# Fitting a nanobody to a PqqD family chaperone

Our target is a PqqD family peptide modification chaperone from Sphingomonadales. The site is mostly helical, a hydrophobic patch bordered by polar and charged residues.

Here is the target: MDKNAKVETSDDVVSRSVGGEAVLLNLSSGTYFGLNEVGSAIWELLDKQSLNLAGICDQIEEEFDVTRDQLESDVAALVEKLLENDLLITSSDA

And here is our starting binder, a 124-residue nanobody: QVQLQESGGGLVQAGGSLRLSCAASGRPVSRYNMGWFRQAPGKEREFVAAITGLFGVTYDADSVKGRFAISRDNAKNTVYLQMNSLKPEDTAVYYCAAARLYSGSGLPEEFDYWGQGTQVTVSS

Co-folded model of the target and the binder:
Amino acid sequence: MDKNAKVETSDDVVSRSVGGEAVLLNLSSGTYFGLNEVGSAIWELLDKQSLNLAGICDQIEEEFDVTRDQLESDVAALVEKLLENDLLITSSDA
Amino acid sequence: QVQLQESGGGLVQAGGSLRLSCAASGRPVSRYNMGWFRQAPGKEREFVAAITGLFGVTYDADSVKGRFAISRDNAKNTVYLQMNSLKPEDTAVYYCAAARLYSGSGLPEEFDYWGQGTQVTVSS
């Protein structure tokens, strides 16, 4: 994916949070996806604003005891999976 | 340093199932991207599956998709490979591996720590 592209949650997705974890459902496709507690935090961030990968990492870096390189790699992997499942969409950067 | 020990290999008939375990010590498995590889005689080590450390995103090789599943139990510090619908071509030594960074490439060179391997033999 384009690492400079901003992503945001799809309007077709509903979420339910239990115990800090989340379950996502795209009502149009029927796609179902589970997020652990840390993934749920990223979902909530993106539900409020669109961000690129660096912006996501900037917002959450202090919450994790890992190197920036590992954080960026793991965030990219999550975002790519959410995009593949139509749970996130890319937005124009004007 | 993380140390990895595989178990659960053995002899199984085609169509059968096995679950491999990879017990980790020294460091939590959640700090690593964990993978399973396999190597058959005369072949290069082949990617099987991986799970990312922070968010638990999984990857499967096309040759095992729908049949094998990687999972992780952080409380037991253990990674699993559930293998179903086994075929003779799944016969190999299976290795658990850990990487600090993983690009999704499936390359064994990205993995820093390796177990000793466990033999899986699938008879026809």

Numbering runs sequentially along each chain, without an antibody scheme. Nothing here is measured in a lab: every structure and every effect is a computed prediction.

At the start, the binder's CDR2 loop sets Phe55 against target Val38, Gly39, Ile42, Asp74, Val75 and Leu78, with binder Leu54 and Val57 alongside. CDR1 reaches target Gln70, and CDR3 meets Asp69, Gln70 and Ser73. Each round mutates the best design so far, which we call the reference, and is compared with it.

## Along the target helix, from Gln70 to Lys81

Under p.Thr58Lys/p.Tyr102Thr, our first round, the predicted affinity moves downward. In the reference, binder Thr58 and Tyr102 make backbone hydrogen bonds to target Lys81 and Ser73, respectively. The variant cannot be placed reliably, so we cannot tell whether either bond survives. We keep the starting design.

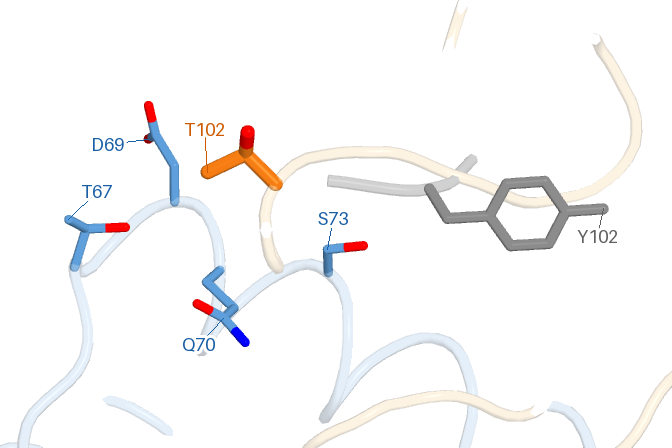
Here p.Tyr102Thr is overlaid on the reference pose, with the old side chain gray, the new one orange, and target Thr67, Asp69, Gln70 and Ser73 blue. Dashes in these pictures mark polar contacts in a single prediction; a bond that most other predictions lack is treated as absent in the text.

Introducing p.Arg31Lys/p.Val57Leu raises the binder's predicted affinity. Binder Lys31 keeps arginine's backbone hydrogen bond to target Gln70, and adds a salt bridge to Asp65 and a hydrogen bond to that residue's backbone. Binder Val57 rests on target Leu78 and Lys81, whereas the longer leucine rests on Ala77 and Leu78.

Nearby, binder Tyr59 settles against target Lys81, and binder Leu54 trades target Val66 and Leu71 for Val38. The charge pair, the new packing or both may explain the gain. This becomes the reference.

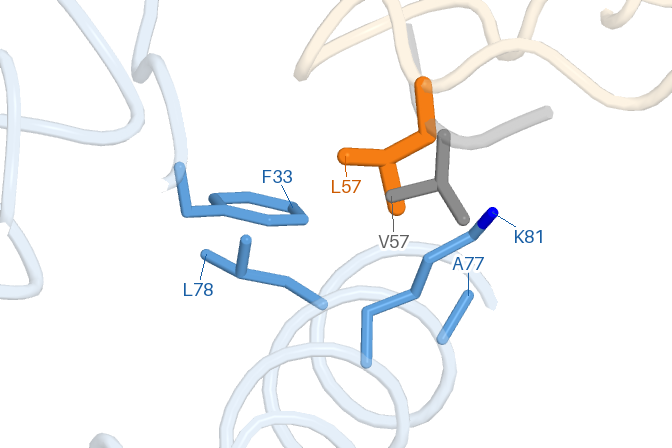
We see p.Val57Leu beside target Phe33, Ala77, Leu78 and Lys81.

## CDR2 and the hydrophobic patch

Looking at p.Leu54Ile/p.Leu57Asn, the computed binding verdict is strongly unfavorable. Binder Leu54 lies against target Val38, Phe64 and Asp74 while its backbone hydrogen-bonds to Asn36 and Asp74. With no trustworthy pose for the variant, we can only infer that isoleucine's shape fits poorly there, or that polar Asn57 is a poor partner for target Ala77 and Leu78. The reference stands.

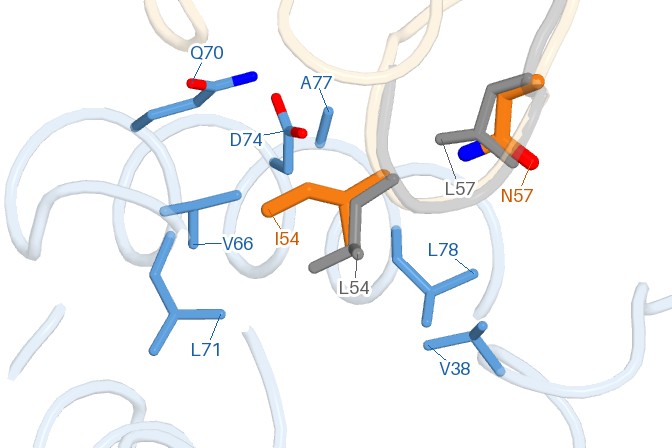
The overlay shows p.Leu54Ile/p.Leu57Asn among target Val38, Asp74, Ala77 and Leu78.

For predicted binding, p.Phe55Arg/p.Leu101Tyr is very harmful. Binder Phe55 occupies the patch around target Val38, Ile42, Val75 and Leu78, where burying arginine's charge should be costly. But binder Leu101, which leans on target Asp69 and Gln70, also grows larger, and the variant's position is uncertain. We cannot divide the blame, and we keep neither mutation.

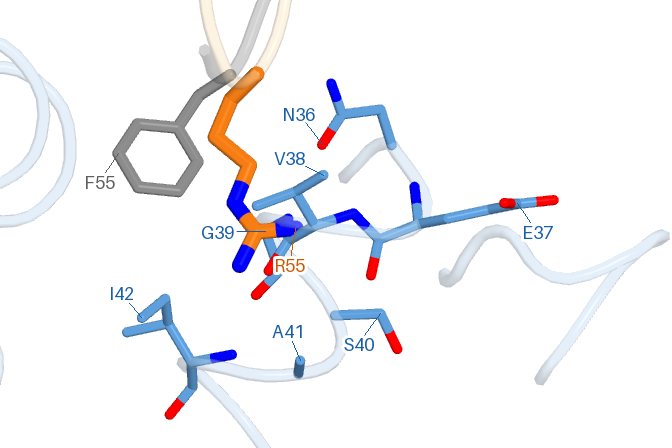
Here p.Phe55Arg is superimposed on the reference near target Asn36, Val38, Gly39 and Ile42.

Swapping in p.Leu57Arg/p.Thr58Gly is expected to leave a much weaker binder. Arginine brings charge where leucine covers target Ala77 and Leu78, and glycine may loosen the backbone that bonds to target Lys81. These are inferences, since no dependable arrangement emerges. We set the pair aside.

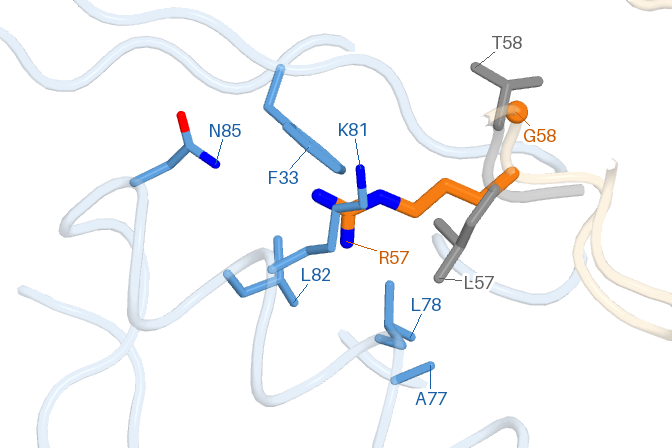
This overlay places p.Leu57Arg/p.Thr58Gly by target Phe33, Ala77, Leu78 and Lys81.

Under p.Gly53Lys/p.Leu57Ala, the modelled affinity moves sharply downward. Binder Gly53 only grazes target Asp74. You might expect lysine to pair with that acid, yet the complex becomes uncertain. Perhaps the loop has no room for a side chain there, or alanine is too short to cover target Ala77 and Leu78. The reference is unchanged.

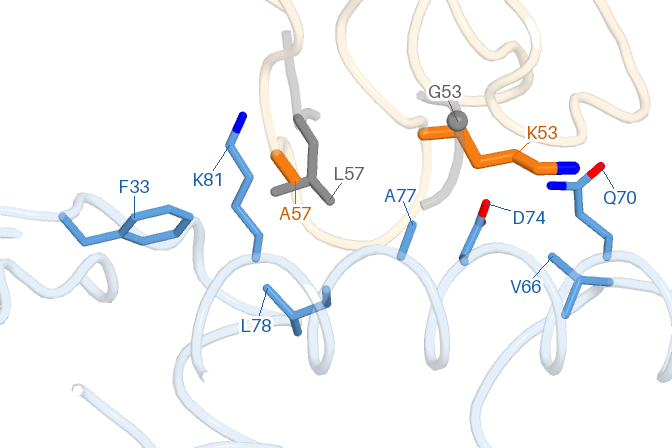
We see p.Gly53Lys/p.Leu57Ala with target Gln70, Asp74, Ala77 and Leu78.

Introducing p.Tyr32Leu/p.Leu54Ser greatly lowers the predicted affinity. Binder Tyr32 merely brushes target Gln70, while Leu54 supplies nonpolar surface against target Val38 and Phe64 that a small, polar serine probably cannot replace. Without a reliable pose, a role for Tyr32 in shaping CDR1 also remains possible. Both mutations are dropped.

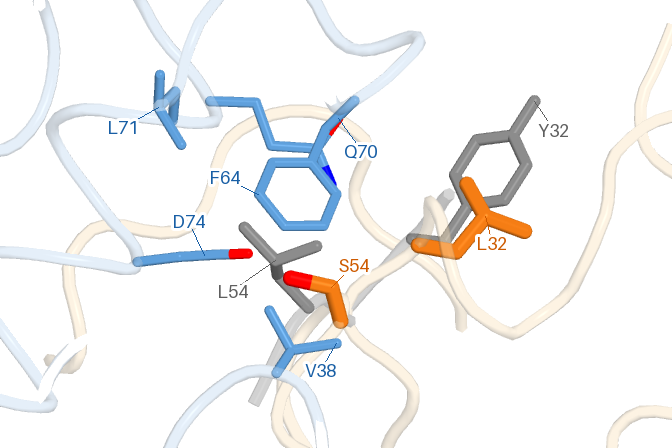
Laid onto the reference pose, p.Tyr32Leu/p.Leu54Ser appears near target Val38, Phe64, Gln70 and Asp74.

Looking at p.Leu54Tyr/p.Leu101Val, the predicted verdict is heavily unfavorable. Tyrosine may be too bulky for leucine's place beside target Val38, Phe64 and Asp74, and valine may fall short of target Asp69 and Gln70. There is no convincing pose to test either idea, and we stay with the reference.

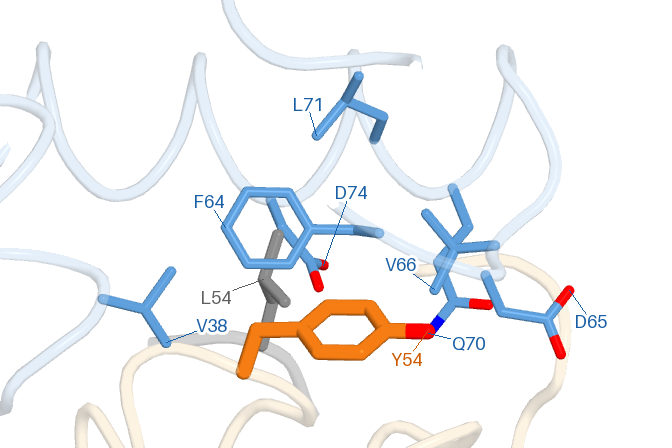
The overlay shows p.Leu54Tyr amid target Val38, Phe64, Val66, Leu71 and Asp74.

## The rim near target Gln70 and the adjoining patch

For computed binding, p.Asn33His/p.Arg100Asn is harmful. Binder Asn33 makes only glancing contact with target Asp74, as does binder Arg100 with Thr67 and Gln70. Such light contacts do not explain the loss, and the variant's placement is unresolved. We discard it.

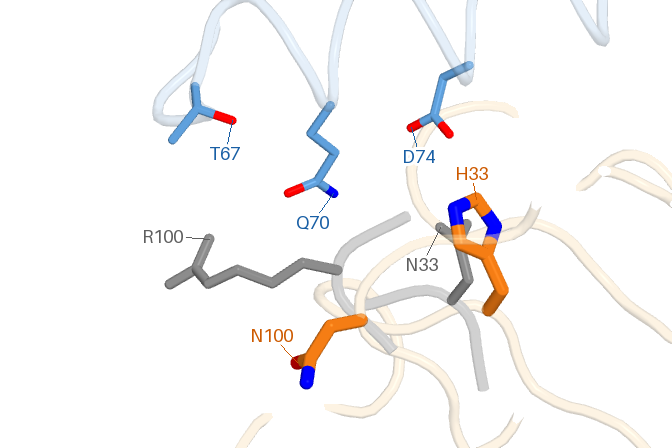
Here is p.Asn33His/p.Arg100Asn near target Thr67, Gln70 and Asp74.

Swapping in p.Phe55Tyr/p.Leu57Tyr is predicted to leave a far weaker binder. Tyr55 would bring a hydroxyl into the largely nonpolar surroundings of target Val38, Ile42 and Leu78, while Tyr57 could crowd target Ala77 and Leu78. Either might spoil the fit, though the pose is too doubtful to say. Neither goes forward.

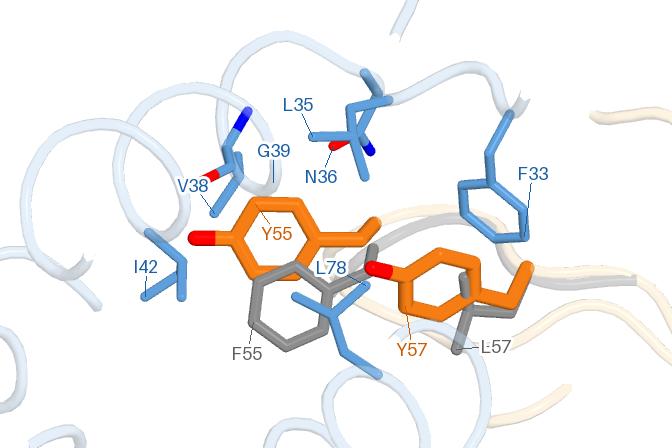
This superposition shows p.Phe55Tyr/p.Leu57Tyr with target Phe33, Val38, Ile42 and Leu78.

Under p.Ser30Thr/p.Gly104Glu, the predicted affinity moves upward. Binder Ser30 has no lasting contact, whereas Thr30 makes a backbone hydrogen bond to target Gln70. Binder position 104 has no steady partner before or after.

Elsewhere, binder Leu101 gains packing against target Ser73, and Tyr102 gains a backbone bond to Ser73 and contact with target Ala77. Binder Leu54 loses target Phe64. The mutations may act indirectly, by adjusting how the loops sit. Together they give our new reference.

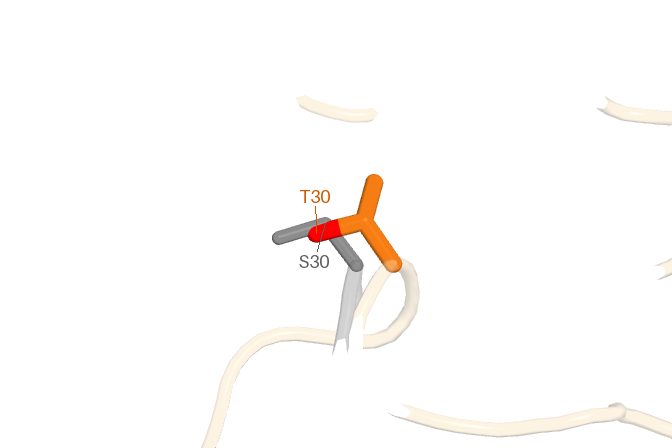
We see p.Ser30Thr, with no target residue close enough to draw.

## The edge at target Lys81

Introducing p.Thr58Glu/p.Tyr59Asp lowers the computed affinity. Acids near target Lys81 sound attractive, but Glu58 hardly reaches it, losing threonine's backbone bond, and Asp59 gives up tyrosine's packing on that lysine. The bond from binder Thr30 to target Gln70 disappears too. We keep the reference.

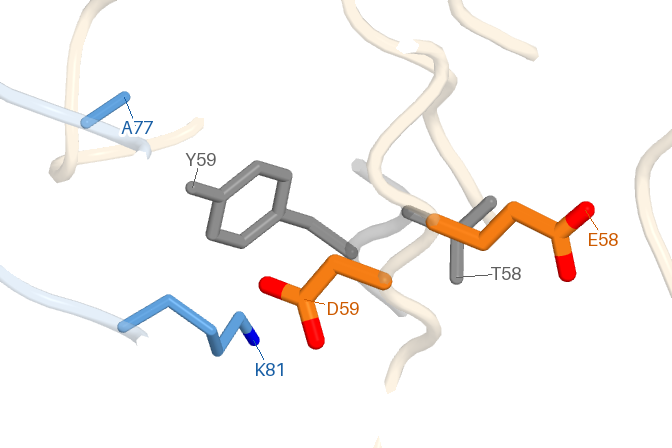
Here p.Thr58Glu/p.Tyr59Asp appears beside target Ala77 and Lys81.

Looking at p.Gly56Asn/p.Tyr59Glu, the modelled verdict is strongly unfavorable. Binder Glu59 does form a salt bridge with target Lys81, but tyrosine's packing goes, along with the bond from binder Thr30 to target Gln70. Asn56, like glycine, just skims target Asn36. An exposed salt bridge may not repay the lost packing, or the turn may need glycine. The pair is left behind.

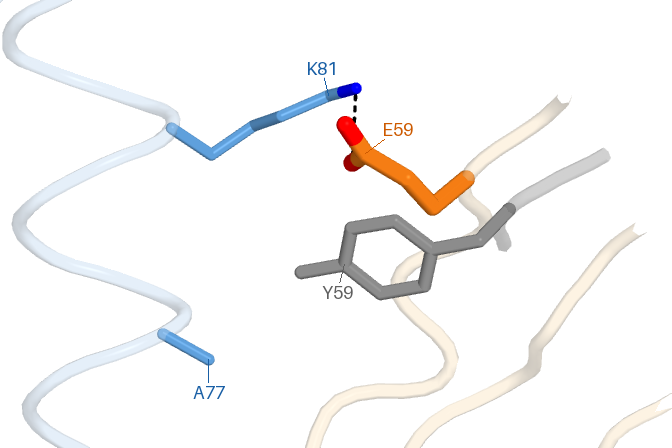
This view shows p.Tyr59Glu with target Ala77 and Lys81.

## Around target Ser73 and Asp74

For predicted binding, p.Gly53Ser/p.Leu54Val is very harmful. Binder Gly53 lightly touches target Gln70 and Asp74, and the Leu54 backbone bonds to target Asn36 and Asp74. Even modest changes in shape could disturb this turn, though we have no secure pose to confirm that. The reference holds.

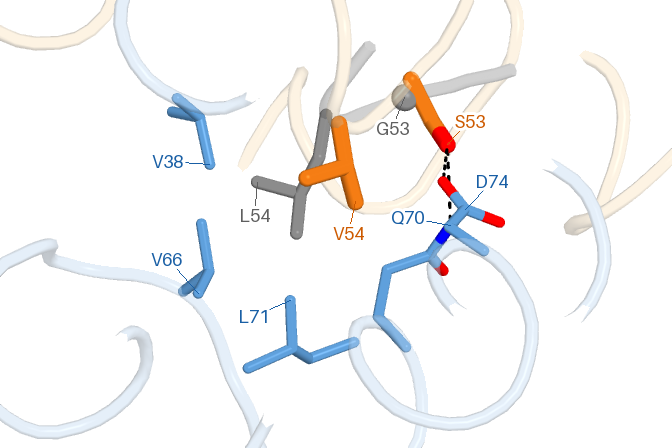
We see p.Gly53Ser/p.Leu54Val among target Val38, Val66, Gln70, Leu71 and Asp74.

Swapping in p.Leu54Val/p.Tyr59Arg is expected to give a much weaker binder. Valine shortens the side chain lying on target Asp74, and arginine puts positive charge where tyrosine meets target Lys81. The complex is poorly defined. Val54 has now appeared in two large losses, which is suggestive but does not isolate it. We keep neither mutation.

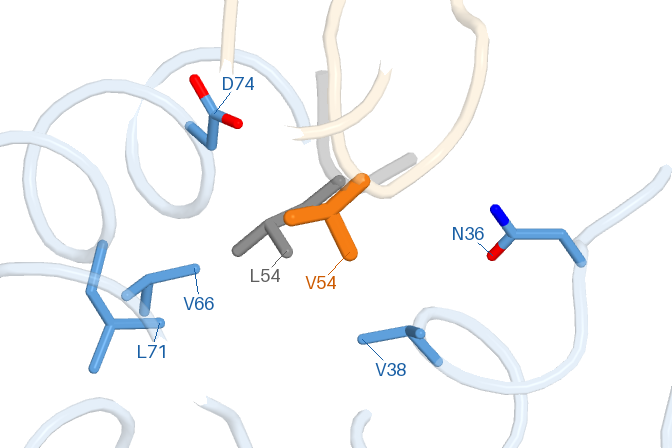
Here p.Leu54Val is overlaid near target Asn36, Val38, Val66, Leu71 and Asp74.

Under p.Asn33Ala/p.Tyr102Phe, the predicted affinity moves sharply upward. Binder Phe102 retains tyrosine's backbone bond to target Ser73 and its packing on Ala77, so the hydroxyl seems dispensable. Binder position 33 has no stable contact either way, and Leu101 loses its packing on target Ser73. The contacts do not explain this gain, and we cannot credit either mutation alone. Both enter the reference.

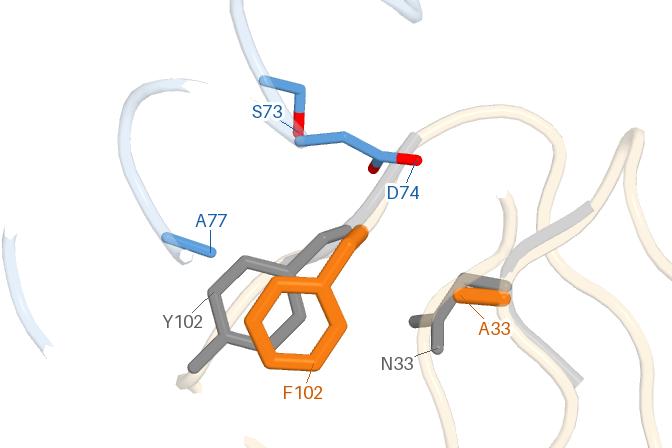
This view shows p.Asn33Ala/p.Tyr102Phe with target Ser73, Asp74 and Ala77.

Introducing p.Gly53Leu/p.Leu57Arg greatly lowers the modelled affinity. Binder Leu57 now covers target Phe33, Ala77 and Leu78, a nonpolar surface that probably suits arginine poorly. Leucine at 53 may also crowd the turn beside target Gln70 and Asp74. No credible pose emerges, and the reference stays.

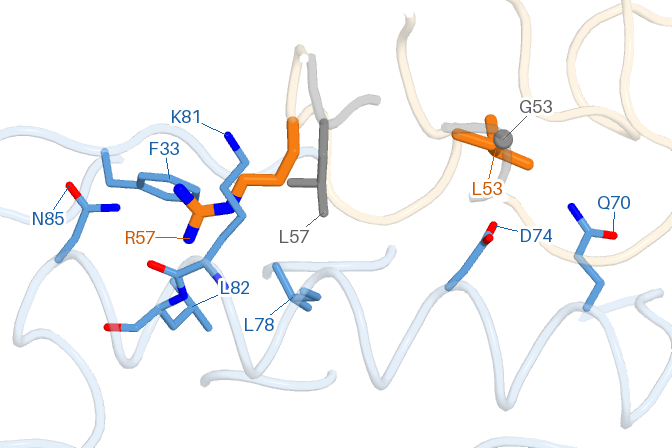
The overlay shows p.Gly53Leu/p.Leu57Arg near target Phe33, Gln70, Asp74 and Leu78.

## The whole interface

Our best design combines p.Arg31Lys/p.Val57Leu, p.Ser30Thr/p.Gly104Glu and p.Asn33Ala/p.Tyr102Phe. It is predicted to bind far better than the start, and its interface is modelled with confidence.

Here is its sequence: QVQLQESGGGLVQAGGSLRLSCAASGRPVTKYAMGWFRQAPGKEREFVAAITGLFGLTYDADSVKGRFAISRDNAKNTVYLQMNSLKPEDTAVYYCAAARLFSESGLPEEFDYWGQGTQVTVSS

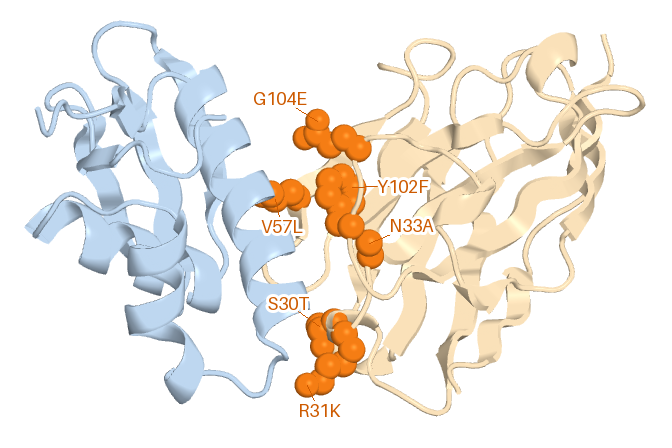
The whole complex shows the target in pale blue and the binder in pale orange, with side chains that differ from the start as orange spheres.

So what does this target want? Mutations always come in pairs here, so preferences at single positions are inferences. The predictions favor a hydrophobic CDR2 center: binder Phe55 on target Val38, Ile42, Val75 and Leu78; Leu54 on target Val66 and Leu71, its backbone bonded to Asn36 and Asp74; and Leu57 on target Phe33, Ala77 and Leu78.

Around that center, they favor binder Lys31 paired with target Asp65, and backbone hydrogen bonds from binder Thr30, Thr58 and Phe102 to target Gln70, Lys81 and Ser73, respectively. Binder Leu101 covers target Asp69 and Gln70, while aromatic rings at binder positions 59 and 102 rest on target Lys81 and Ala77. Binder Ala33 and Glu104 accompany gains without steady contacts of their own.

The predictions disfavor added polarity or charge at binder positions 54, 55 and 57, and side chains shaped differently from leucine at 54 and 57. They also argue against replacing binder Gly53 or Gly56, and against trading Thr58 or Tyr59 for charged residues, even when a salt bridge forms.